# Side-chain edits in an antibody Fv modelled against a Marinifilaceae RNA-binding protein

Target, an RNA-binding protein from Marinifilaceae (possibly a single domain): MRRSNTKKIDELIRQVLKENNLDGRLKEYELVNSWEKVIGKSVANATTEIYIRNRKLFVKVRSSVIRNELIMIREGLIRALNREAQANIIDDIVVR

Starting Fv, numbered sequentially along each chain: VH: EVQLVQSGAEVKKPGESLRISCKGSGYSITDYSITWVRQMPGKGLEWMGRIFFSDSVINYSPSFQGHVTISADKSISTAYLQWSSLKASDTAMYYCARARGYILGILDYWGQGTLVTVSS VL: DIQMTQSPSSLSASVGDRVTITCRASQSSFGKVNWYQQKPGKAPKLLIYATNKLQSGVPSRFSGSGSGTDFTLTISSLQPEDFATYYCQQGYEMGLPTFGQGTKVEIK

Predicted complex (target, then binder):
């Protein structure tokens, strides 16, 4: 039984990234960069701060109306953002 | 008190232009958008498009893209819906509504409606 | 685009009846649905927002529920002023907002 060289190289690359803790940081970067795609341009324009810390996405928006909206959809938004990153990166969103 | 007051009923002929208005009062307009909704006689509600006052982003339903123009004048808290060339099929009631935020599309206050009649 | 299909298109009921109206989305989303009431010659009025939250000033006999693709509006004990047309509506997330086709509630 013969393995493809592409599959073997992919496995090695994944192992190297994991050993250097780079795969988690790349996935975090992908998650944050997907914000506008998931939430739309107007909410992204109103977002003044967005980052991940300790598996939480911290989001600051300049409107209390938008903030309340994000709180109402928090659970679905977590799932959508993790899906875009193709990994379980965050387990909470903190809106301020 | 939040209010949306629309311009009065219009009777027009095909090919004429028209602009109708929706003036908001009693709230801070920068946190909200105005959505236009069509209701043809005896039919349901149709989302046409919206404008957000803070960034002037406009979204159109594909069914209305290129047929209507949505605009606003922030200085008088007024949104507009405009046709360059009316058709008979534009005969309908037109509502404006305030959308709470950007995401859930909650239309919490509605104007009284503007009846537009387009006939020969 | 998400299509919203209401069922039934119309129904007849008596004062005091429990009425349930369903709304089905063509795709599952993280979205919520809003419910509106419209009486003849009047603008629509928001009843329920974000699937299950009661708008201020709306009687508690109205309630909403659902998730995924299936949503319901329930009137626990129908009153004379509740004979109207009801619309569900999905929000902007996952596409442009759309309304269901409406459900007319008539006196029997």
């Amino acid at each position: 039984m013969r393995r493809s060289n592409t599959k073997k190289i992919d496995e090695l690359i994944r192992q190297v990234l994991k050993e250097n803790n780079l795969d988690g940081r790349l996935k975090e970067y992908e998650l944050v960069n997907s914000w506008e795609k998931v939430i739309g341009k107007s909410v992204a324009n109103a977002t003044t701060e967005i980052y991940i810390r300790n598996r939480k996405l911290f989001v600051k928006v300049r409107s209390s109306v938008i903030r309340n909206e994000l709180i109402m959809i928090r659970e679905g938004l977590i799932r959508a953002l993790n899906r875009e990153a193709q990994a379980n990166i965050i387990d909470d969103i903190v809106v301020r | 008190e939040v209010q949306l007051v629309q311009s009065g009923a219009e009777v027009k002929k095909p090919g004429e232009s028209l602009r109708i208005s929706c003036k908001g009062s009693g709230y801070s307009i920068t946190d909200y958008s105005i959505t236009w909704v069509r209701q043809m006689p005896g039919k349901g509600l149709e989302w046409m498009g919206r404008i957000f006052f803070s960034d002037s982003v406009i979204n159109y339903s594909p069914s209305f893209q290129g047929h209507v123009t949505i605009s606003a004048d922030k200085s008088i808290s007024t949104a507009y819906l405009q046709w360059s060339s009316l058709k008979a099929s534009d005969t309908a009631m037109y509502y404006c509504a305030r959308a709470r935020g950007y995401i859930l599309g909650i239309l919490d206050y509605w104007g009284q409606g503007t009846l537009v009649t387009v006939s020969s | 685009d998400i299509q919203m299909t209401q069922s039934p298109s119309s129904l007849s009921a008596s004062v005091g009846d429990r009425v349930t109206i369903t709304c089905r989305a063509s795709q599952s989303s993280f979205g919520k649905v809003n419910w509106y009431q419209q009486k003849p010659g009047k603008a629509p009025k928001l009843l329920i927002y974000a699937t299950n939250k009661l708008q201020s000033g709306v009687p508690s006999r109205f309630s909403g529920s659902g998730s995924g693709t299936d949503f319901t509006l329930t009137i626990s004990s129908l009153q004379p002023e509740d004979f109207a047309t009801y619309y569900c509506q999905q929000g902007y997330e996952m596409g442009l907002p759309t309304f269901g086709q409406g459900t007319k509630v008539e006196i029997k």

All structures and binding outcomes described here were computational predictions, not measurements.

## Step 1. VL Y92M/E93F

Neither Y92 nor E93, both in CDR-L3, had a stable contact with the target. With the edits, predicted affinity was higher, and this design became the template. F93 lay against target V38 and A80, and neighbouring VL M94 also reached V38, while M92 stayed uninvolved. Trading a carboxylate for a ring probably suited this nonpolar patch, although the edits were not separated.

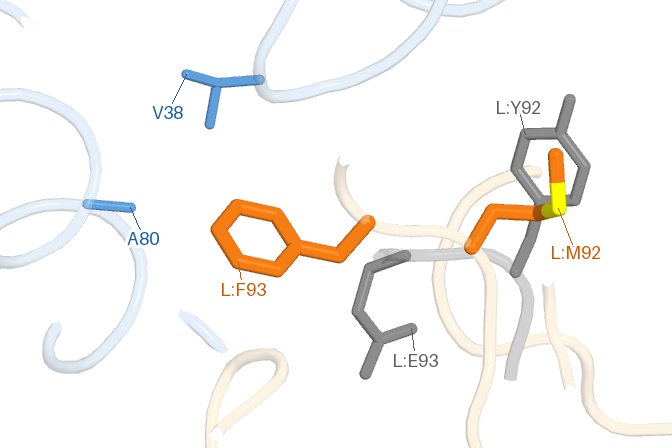
VL Y92M/E93F beside target V38 and A80, with old side chains in gray, new ones in orange and target residues in blue. Each close-up shows one of several predicted models, with close polar atoms joined by dashes; a bond that most other predictions lack is treated as absent in the text.

## Step 2. VH V57M/L104A

V57 in CDR-H2 rested on target K41. L104 in CDR-H3 covered target M72 and I73, and its backbone hydrogen-bonded to target E69. The pair was predicted to impair binding severely, and the template was retained. A104 kept only the backbone bond, M57 shifted to target S42, and VH D31 and F52 lost contacts. Lost hydrophobic cover may have outweighed the new contacts that VL made.

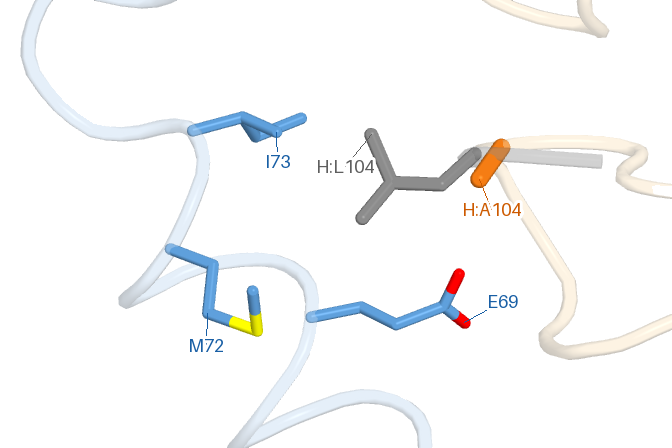
VH L104A with target E69, M72 and I73.

## Step 3. VH Y102W and VL F30L

Y102 in CDR-H3 sat against target S42, V43 and I66, with a backbone bond to E69. F30 in CDR-L1 touched target I73, G76 and L77. Predicted affinity was lower, so neither edit was kept. W102 lost V43, L30 reached only I73, and the hydrogen bonds from VH D31 to target S63 and VH D55 to target N45 disappeared. The indole may have fitted poorly, or leucine may have covered too little surface.

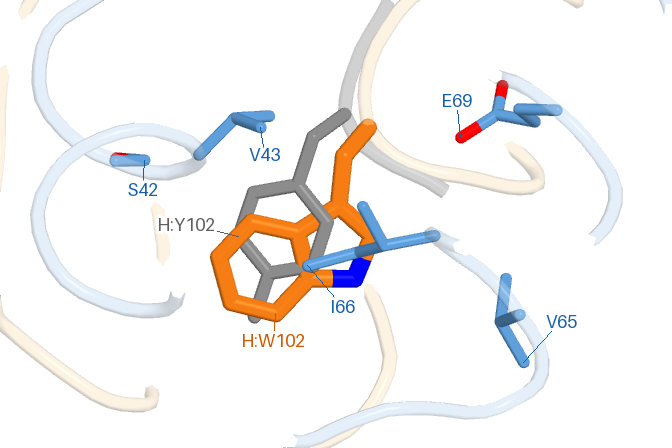
VH Y102W with target S42, V43, V65, I66 and E69.

## Step 4. VH F52H/L104Y

F52 in CDR-H2 leaned on target S42, while L104 covered target M72 and I73. The variant had much lower predicted affinity and was set aside. H52 made no lasting contact. Y104 kept the leucine's partners, but VH D31, D55 and V57 all lost interactions, suggesting that the larger ring or the loss of F52 had unsettled VH.

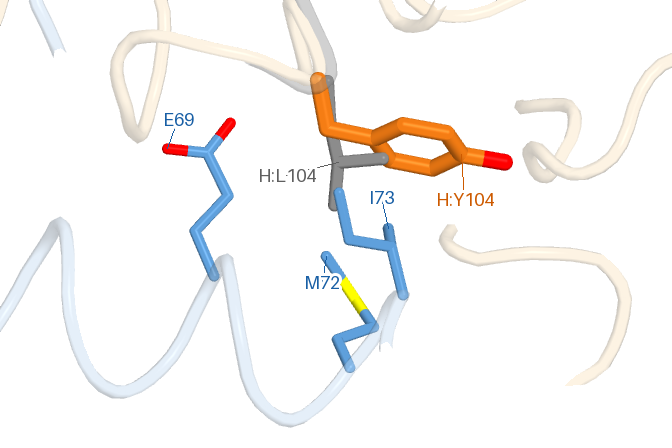
VH L104Y with target E69, M72 and I73.

## Step 5. VH D55E/Y102I

D55 in CDR-H2 hydrogen-bonded to target S42 and N45, and Y102 met target S42, V43 and I66. These edits were predicted to impair binding and were dropped. I102 preserved the tyrosine's contacts, but E55 lost its hydrogen bonds and only grazed target R62. VH F52, V57 and I103 also lost contacts. The extra methylene plausibly carried the carboxylate past its partners.

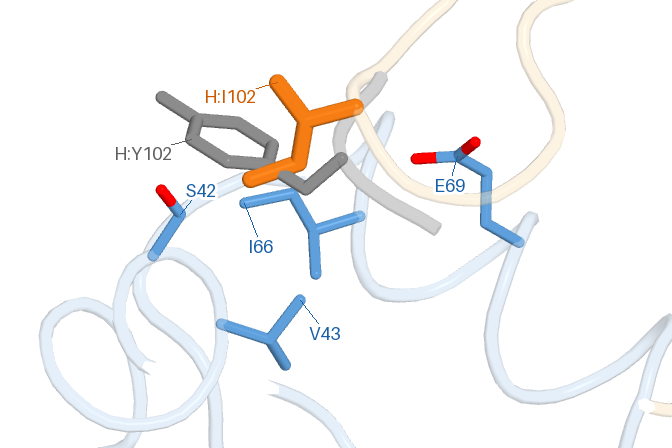
VH Y102I with target S42, V43, I66 and E69.

## Step 6. VH G101S/L104R

G101 lay at the fringe of target V65 and E69, and L104 on target M72 and I73. Predicted affinity fell sharply, leaving the template in place. The complex could not be modelled reliably, so contacts offered no explanation. In general, arginine suits a nonpolar surface poorly, and replacing glycine can restrict a loop's shape.

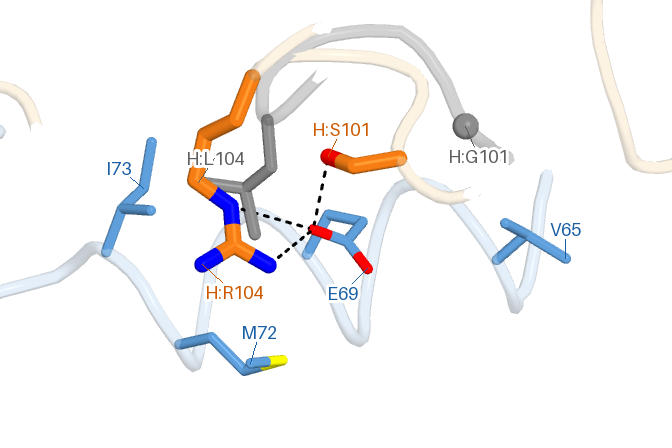
VH G101S/L104R with target V65, E69, M72 and I73.

## Step 7. VH D31H/L104W

D31 in CDR-H1 hydrogen-bonded to target S63 and touched V65, while L104 covered target M72 and I73. The combination was predicted to impair binding greatly and was rejected. No dependable binding geometry emerged. Tryptophan may have been too bulky, although removing the aspartate could also have mattered.

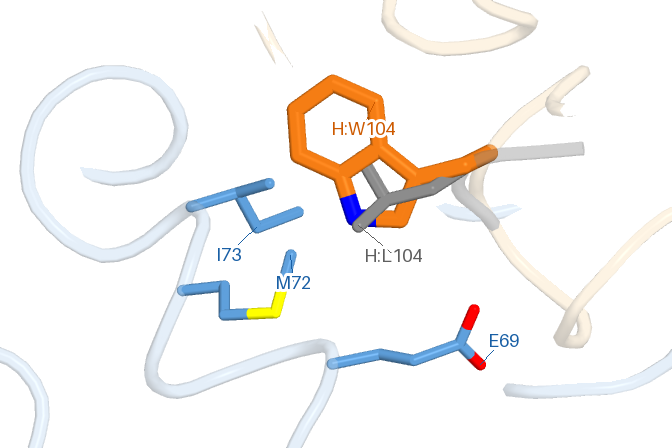
VH L104W with target E69, M72 and I73.

## Step 8. VH I103N and VL F93H

I103 in CDR-H3 nestled among target I39, V43, E69, L70 and I73, with a backbone bond to E69. F93 touched target V38 and A80. Predicted affinity was far lower, and the template stood. N103 retained only the backbone bond, H93 disengaged, and VH D31 and V57 lost contacts. Both edits put polar groups against nonpolar surfaces, which probably could not repay the cost of shedding water.

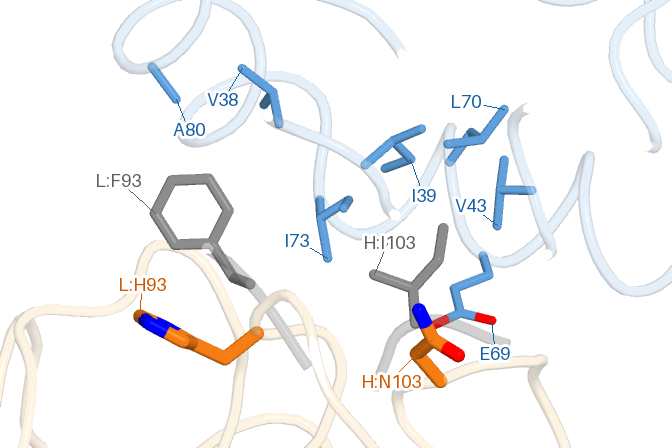
VH I103N and VL F93H with target V38, I39, V43, E69, L70, I73 and A80.

## Step 9. VH I103N and VL A50Y

I103 occupied the pocket around target I39, V43, L70 and I73, whereas A50 in CDR-L2 only brushed target M72. A large loss of affinity was predicted, and the edits were discarded. The placement of the Fv was too uncertain to interpret. The result agreed with a need for a hydrophobe at VH 103, though tyrosine might also have crowded the interface.

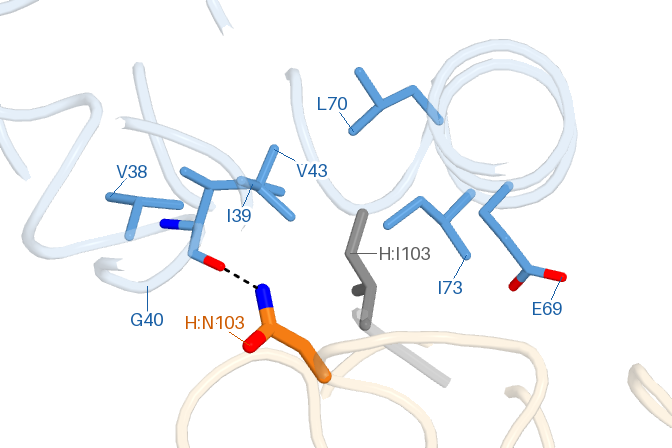
VH I103N among target V38, I39, G40, V43, E69, L70 and I73.

## Step 10. VH Y102I and VL A50K

Y102 contacted target S42, V43 and I66, and A50 sat at the edge of target M72. This pairing was predicted to impair binding heavily and was not adopted. It yielded no trustworthy complex. Since I102 had kept its contacts in step 5, a long, charged lysine near M72 was the likelier cause.

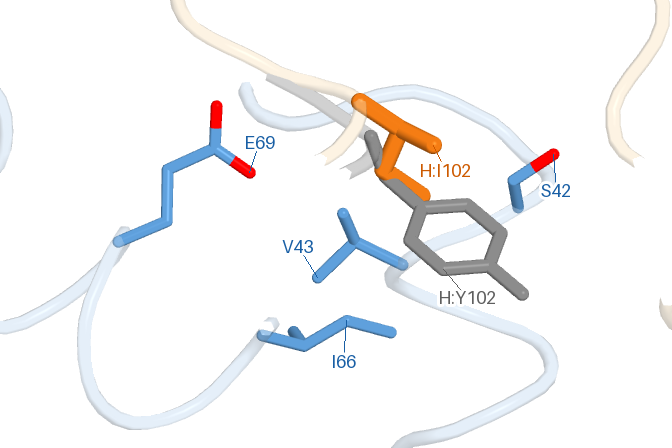
VH Y102I beside target S42, V43, I66 and E69.

## Step 11. VH Y102L and VL P97S

Y102 again began against target S42, V43 and I66, while P97 in CDR-L3 had no persistent target contact. The edits were predicted to improve binding and were carried into the template. L102 reproduced the tyrosine's contacts, including the backbone bond to target E69. S97 stayed off the target, and VL M94 lost target V38. These contacts did not explain the gain, but they suggested that VH 102 needed no aromatic ring.

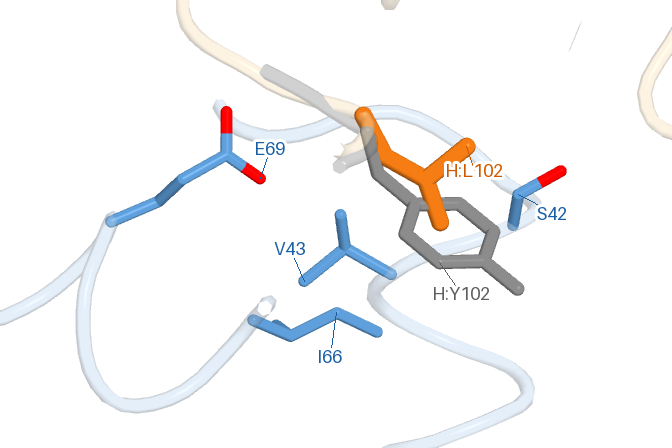
VH Y102L with target S42, V43, I66 and E69.

## Step 12. VL F30Y/G95N

In the new template, F30 lay on target V38, I39 and I73, and G95 skimmed target I39 and G40. Predicted affinity was essentially unchanged, so the template was kept. Y30 hydrogen-bonded to the backbone of target V38 and extended to G76, L77 and A80, while N95 remained peripheral. VH L104 lost target I73 and VL F93 lost target A80, perhaps cancelling any benefit.

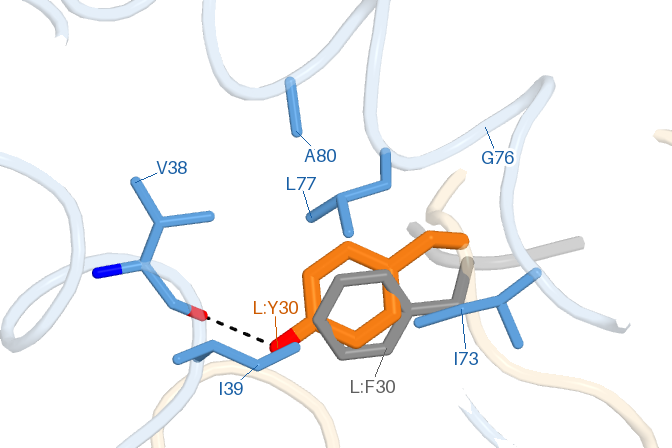
VL F30Y with target V38, I39, I73, G76, L77 and A80.

## Step 13. VH L104F and VL F30M

L104 now touched target E69 and I73, and F30 target V38, I39 and I73. Much lower affinity was predicted, and neither edit was carried forward. F104 added target M72, but M30 left V38 and I39, touching I73 and L77 instead. VH D55 and VL F93 also lost packing. A ring may have been too large at VH 104, or missed at VL 30.

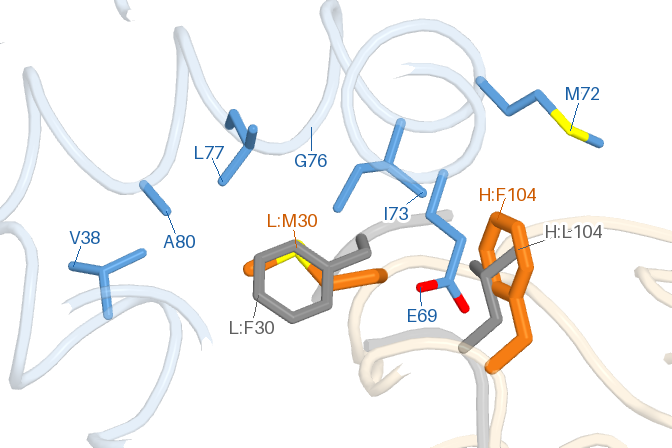
VH L104F and VL F30M with target V38, E69, M72, I73, G76, L77 and A80.

## Step 14. VH I103W/L104Y

I103 filled the pocket around target I39, V43, L70 and I73, with L104 alongside on target E69 and I73. The edits were predicted to impair binding drastically and were abandoned. No reliable arrangement of the complex was found. Adjacent large aromatics probably overfilled the space and disturbed the backbone bonds to E69.

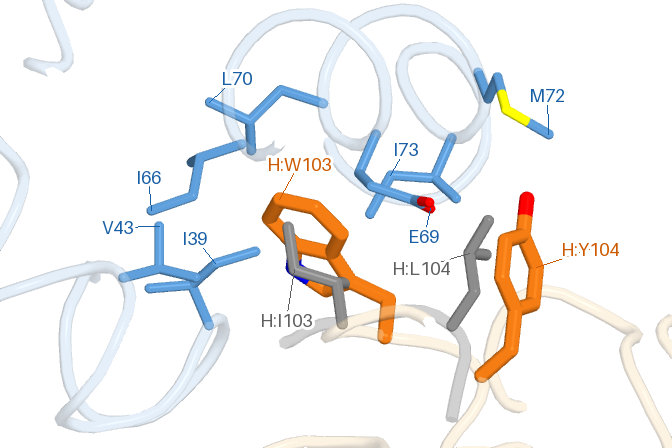
VH I103W/L104Y with target I39, V43, I66, E69, L70, M72 and I73.

## Step 15. VL F30Y/F93W

F30 contacted target V38, I39 and I73, and F93 target V38 and A80. Predicted affinity stayed about level, and the template remained. Y30 again bonded to the V38 backbone, this time resting on I73 and L77, while W93 kept only A80. This region apparently tolerated larger rings without rewarding them.

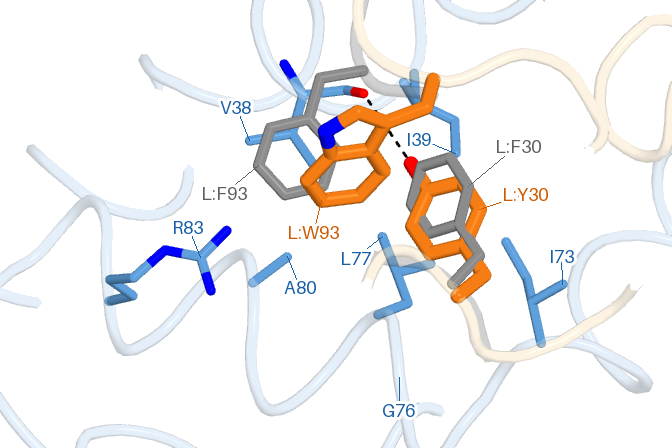
VL F30Y/F93W with target V38, I39, I73, G76, L77, A80 and R83.

## Step 16. VH F52Y and VL S28T

F52 rested on target S42, and S28 in CDR-L1 lightly touched target R79 and R83. The edits had no appreciable effect on predicted affinity and were not retained. Y52 kept S42, and T28 stayed marginal near R79. Neither the added hydroxyl nor the added methyl seemed to find a partner.

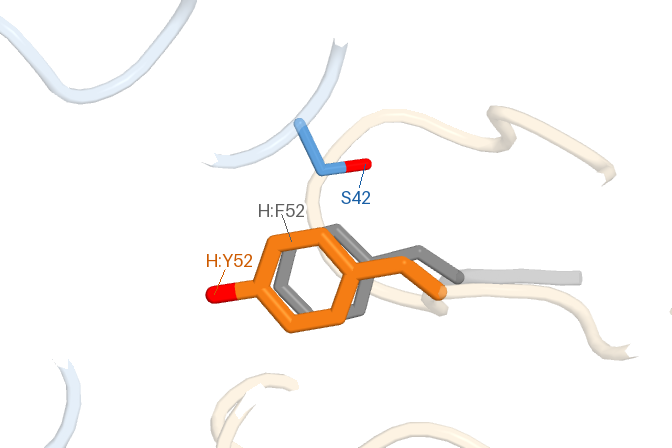
VH F52Y with target S42.

## Step 17. VH D55H/L104S

D55 hydrogen-bonded to target S42 and N45, while L104 lay against target E69 and I73. Predicted affinity dropped steeply, and the template was unchanged. The modelled complex was too uncertain to show contacts. Removing both a polar anchor and a hydrophobic side chain may have cost too much.

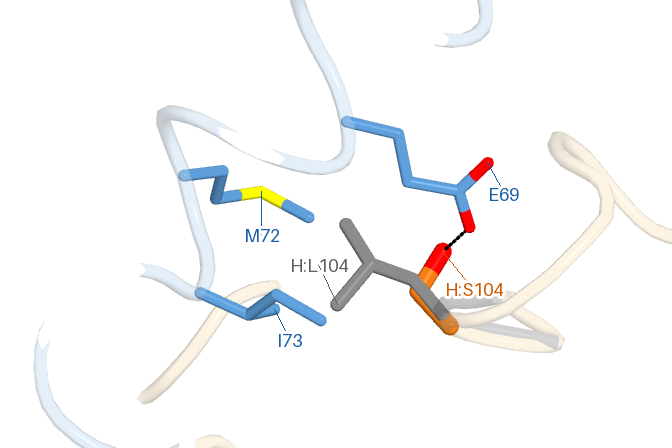
VH L104S with target E69, M72 and I73.

## Step 18. VH S54K and VL G95A

S54 in CDR-H2 had no stable target contact, and G95 only skimmed target I39 and G40. Predicted affinity was higher, and the variant became the template. K54 made no lasting contact and A95 just reached target K37, but VL M94 gained target V38 and E84, while VH L104 lost target I73. Alanine may have stiffened CDR-L3 and positioned M94, although a contribution from lysine could not be excluded.

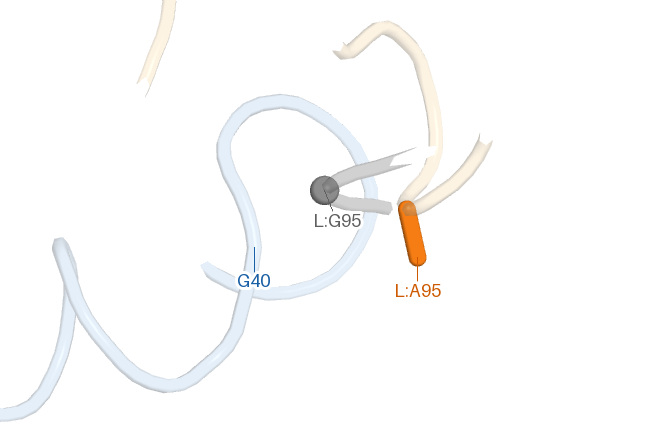
VL G95A near target G40.

## The final design and the target's preferences

The best design combined VH S54K/Y102L with VL Y92M/E93F/G95A/P97S. Its predicted affinity was far higher than at the start, and its interface was modelled with confidence.

Final sequence: VH: EVQLVQSGAEVKKPGESLRISCKGSGYSITDYSITWVRQMPGKGLEWMGRIFFKDSVINYSPSFQGHVTISADKSISTAYLQWSSLKASDTAMYYCARARGLILGILDYWGQGTLVTVSS VL: DIQMTQSPSSLSASVGDRVTITCRASQSSFGKVNWYQQKPGKAPKLLIYATNKLQSGVPSRFSGSGSGTDFTLTISSLQPEDFATYYCQQGMFMALSTFGQGTKVEIK

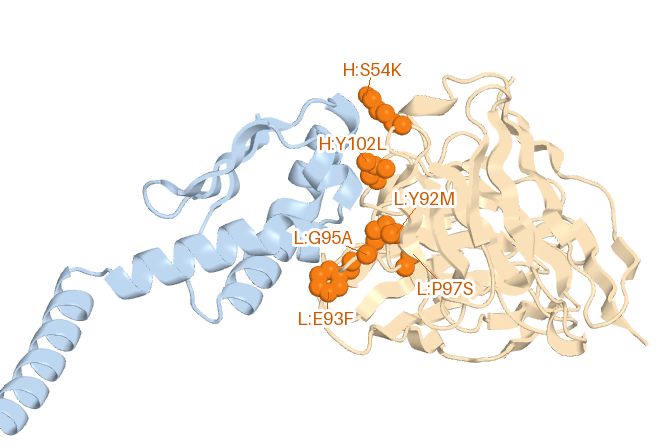
The final complex, with the target in pale blue, the binder in pale orange and side chains that differ from the start as orange spheres.

Because edits came in pairs, preferences at single positions remained inferences. The predictions favoured an aliphatic CDR-H3 tip on the target's helices, with the backbone of VH 102 to 104 hydrogen-bonded to target E69. L102 covered target S42, V43 and I66, I103 filled the pocket of target I39, V43 and L70, and L104 lay on target M72. Every variant that replaced I103 or L104, whether with a smaller, polar or aromatic residue, had much lower predicted affinity.

Beside this core, the predictions favoured aspartate at VH 55 for hydrogen bonds to target S42 and N45, and phenylalanine or tyrosine at VH 52. In VL, they favoured aromatic rings at 30 and 93 over the nonpolar surface of target V38, I39, I73, L77 and A80. VL M94 extended this cover to target K37 and E84 and formed a backbone bond with V38.

The changes to avoid, on these predictions, were polar groups in the hydrophobic pocket, extra bulk at the CDR-H3 tip, replacement of VH D55, loss of the ring at VL 30, and large residues at VL 50.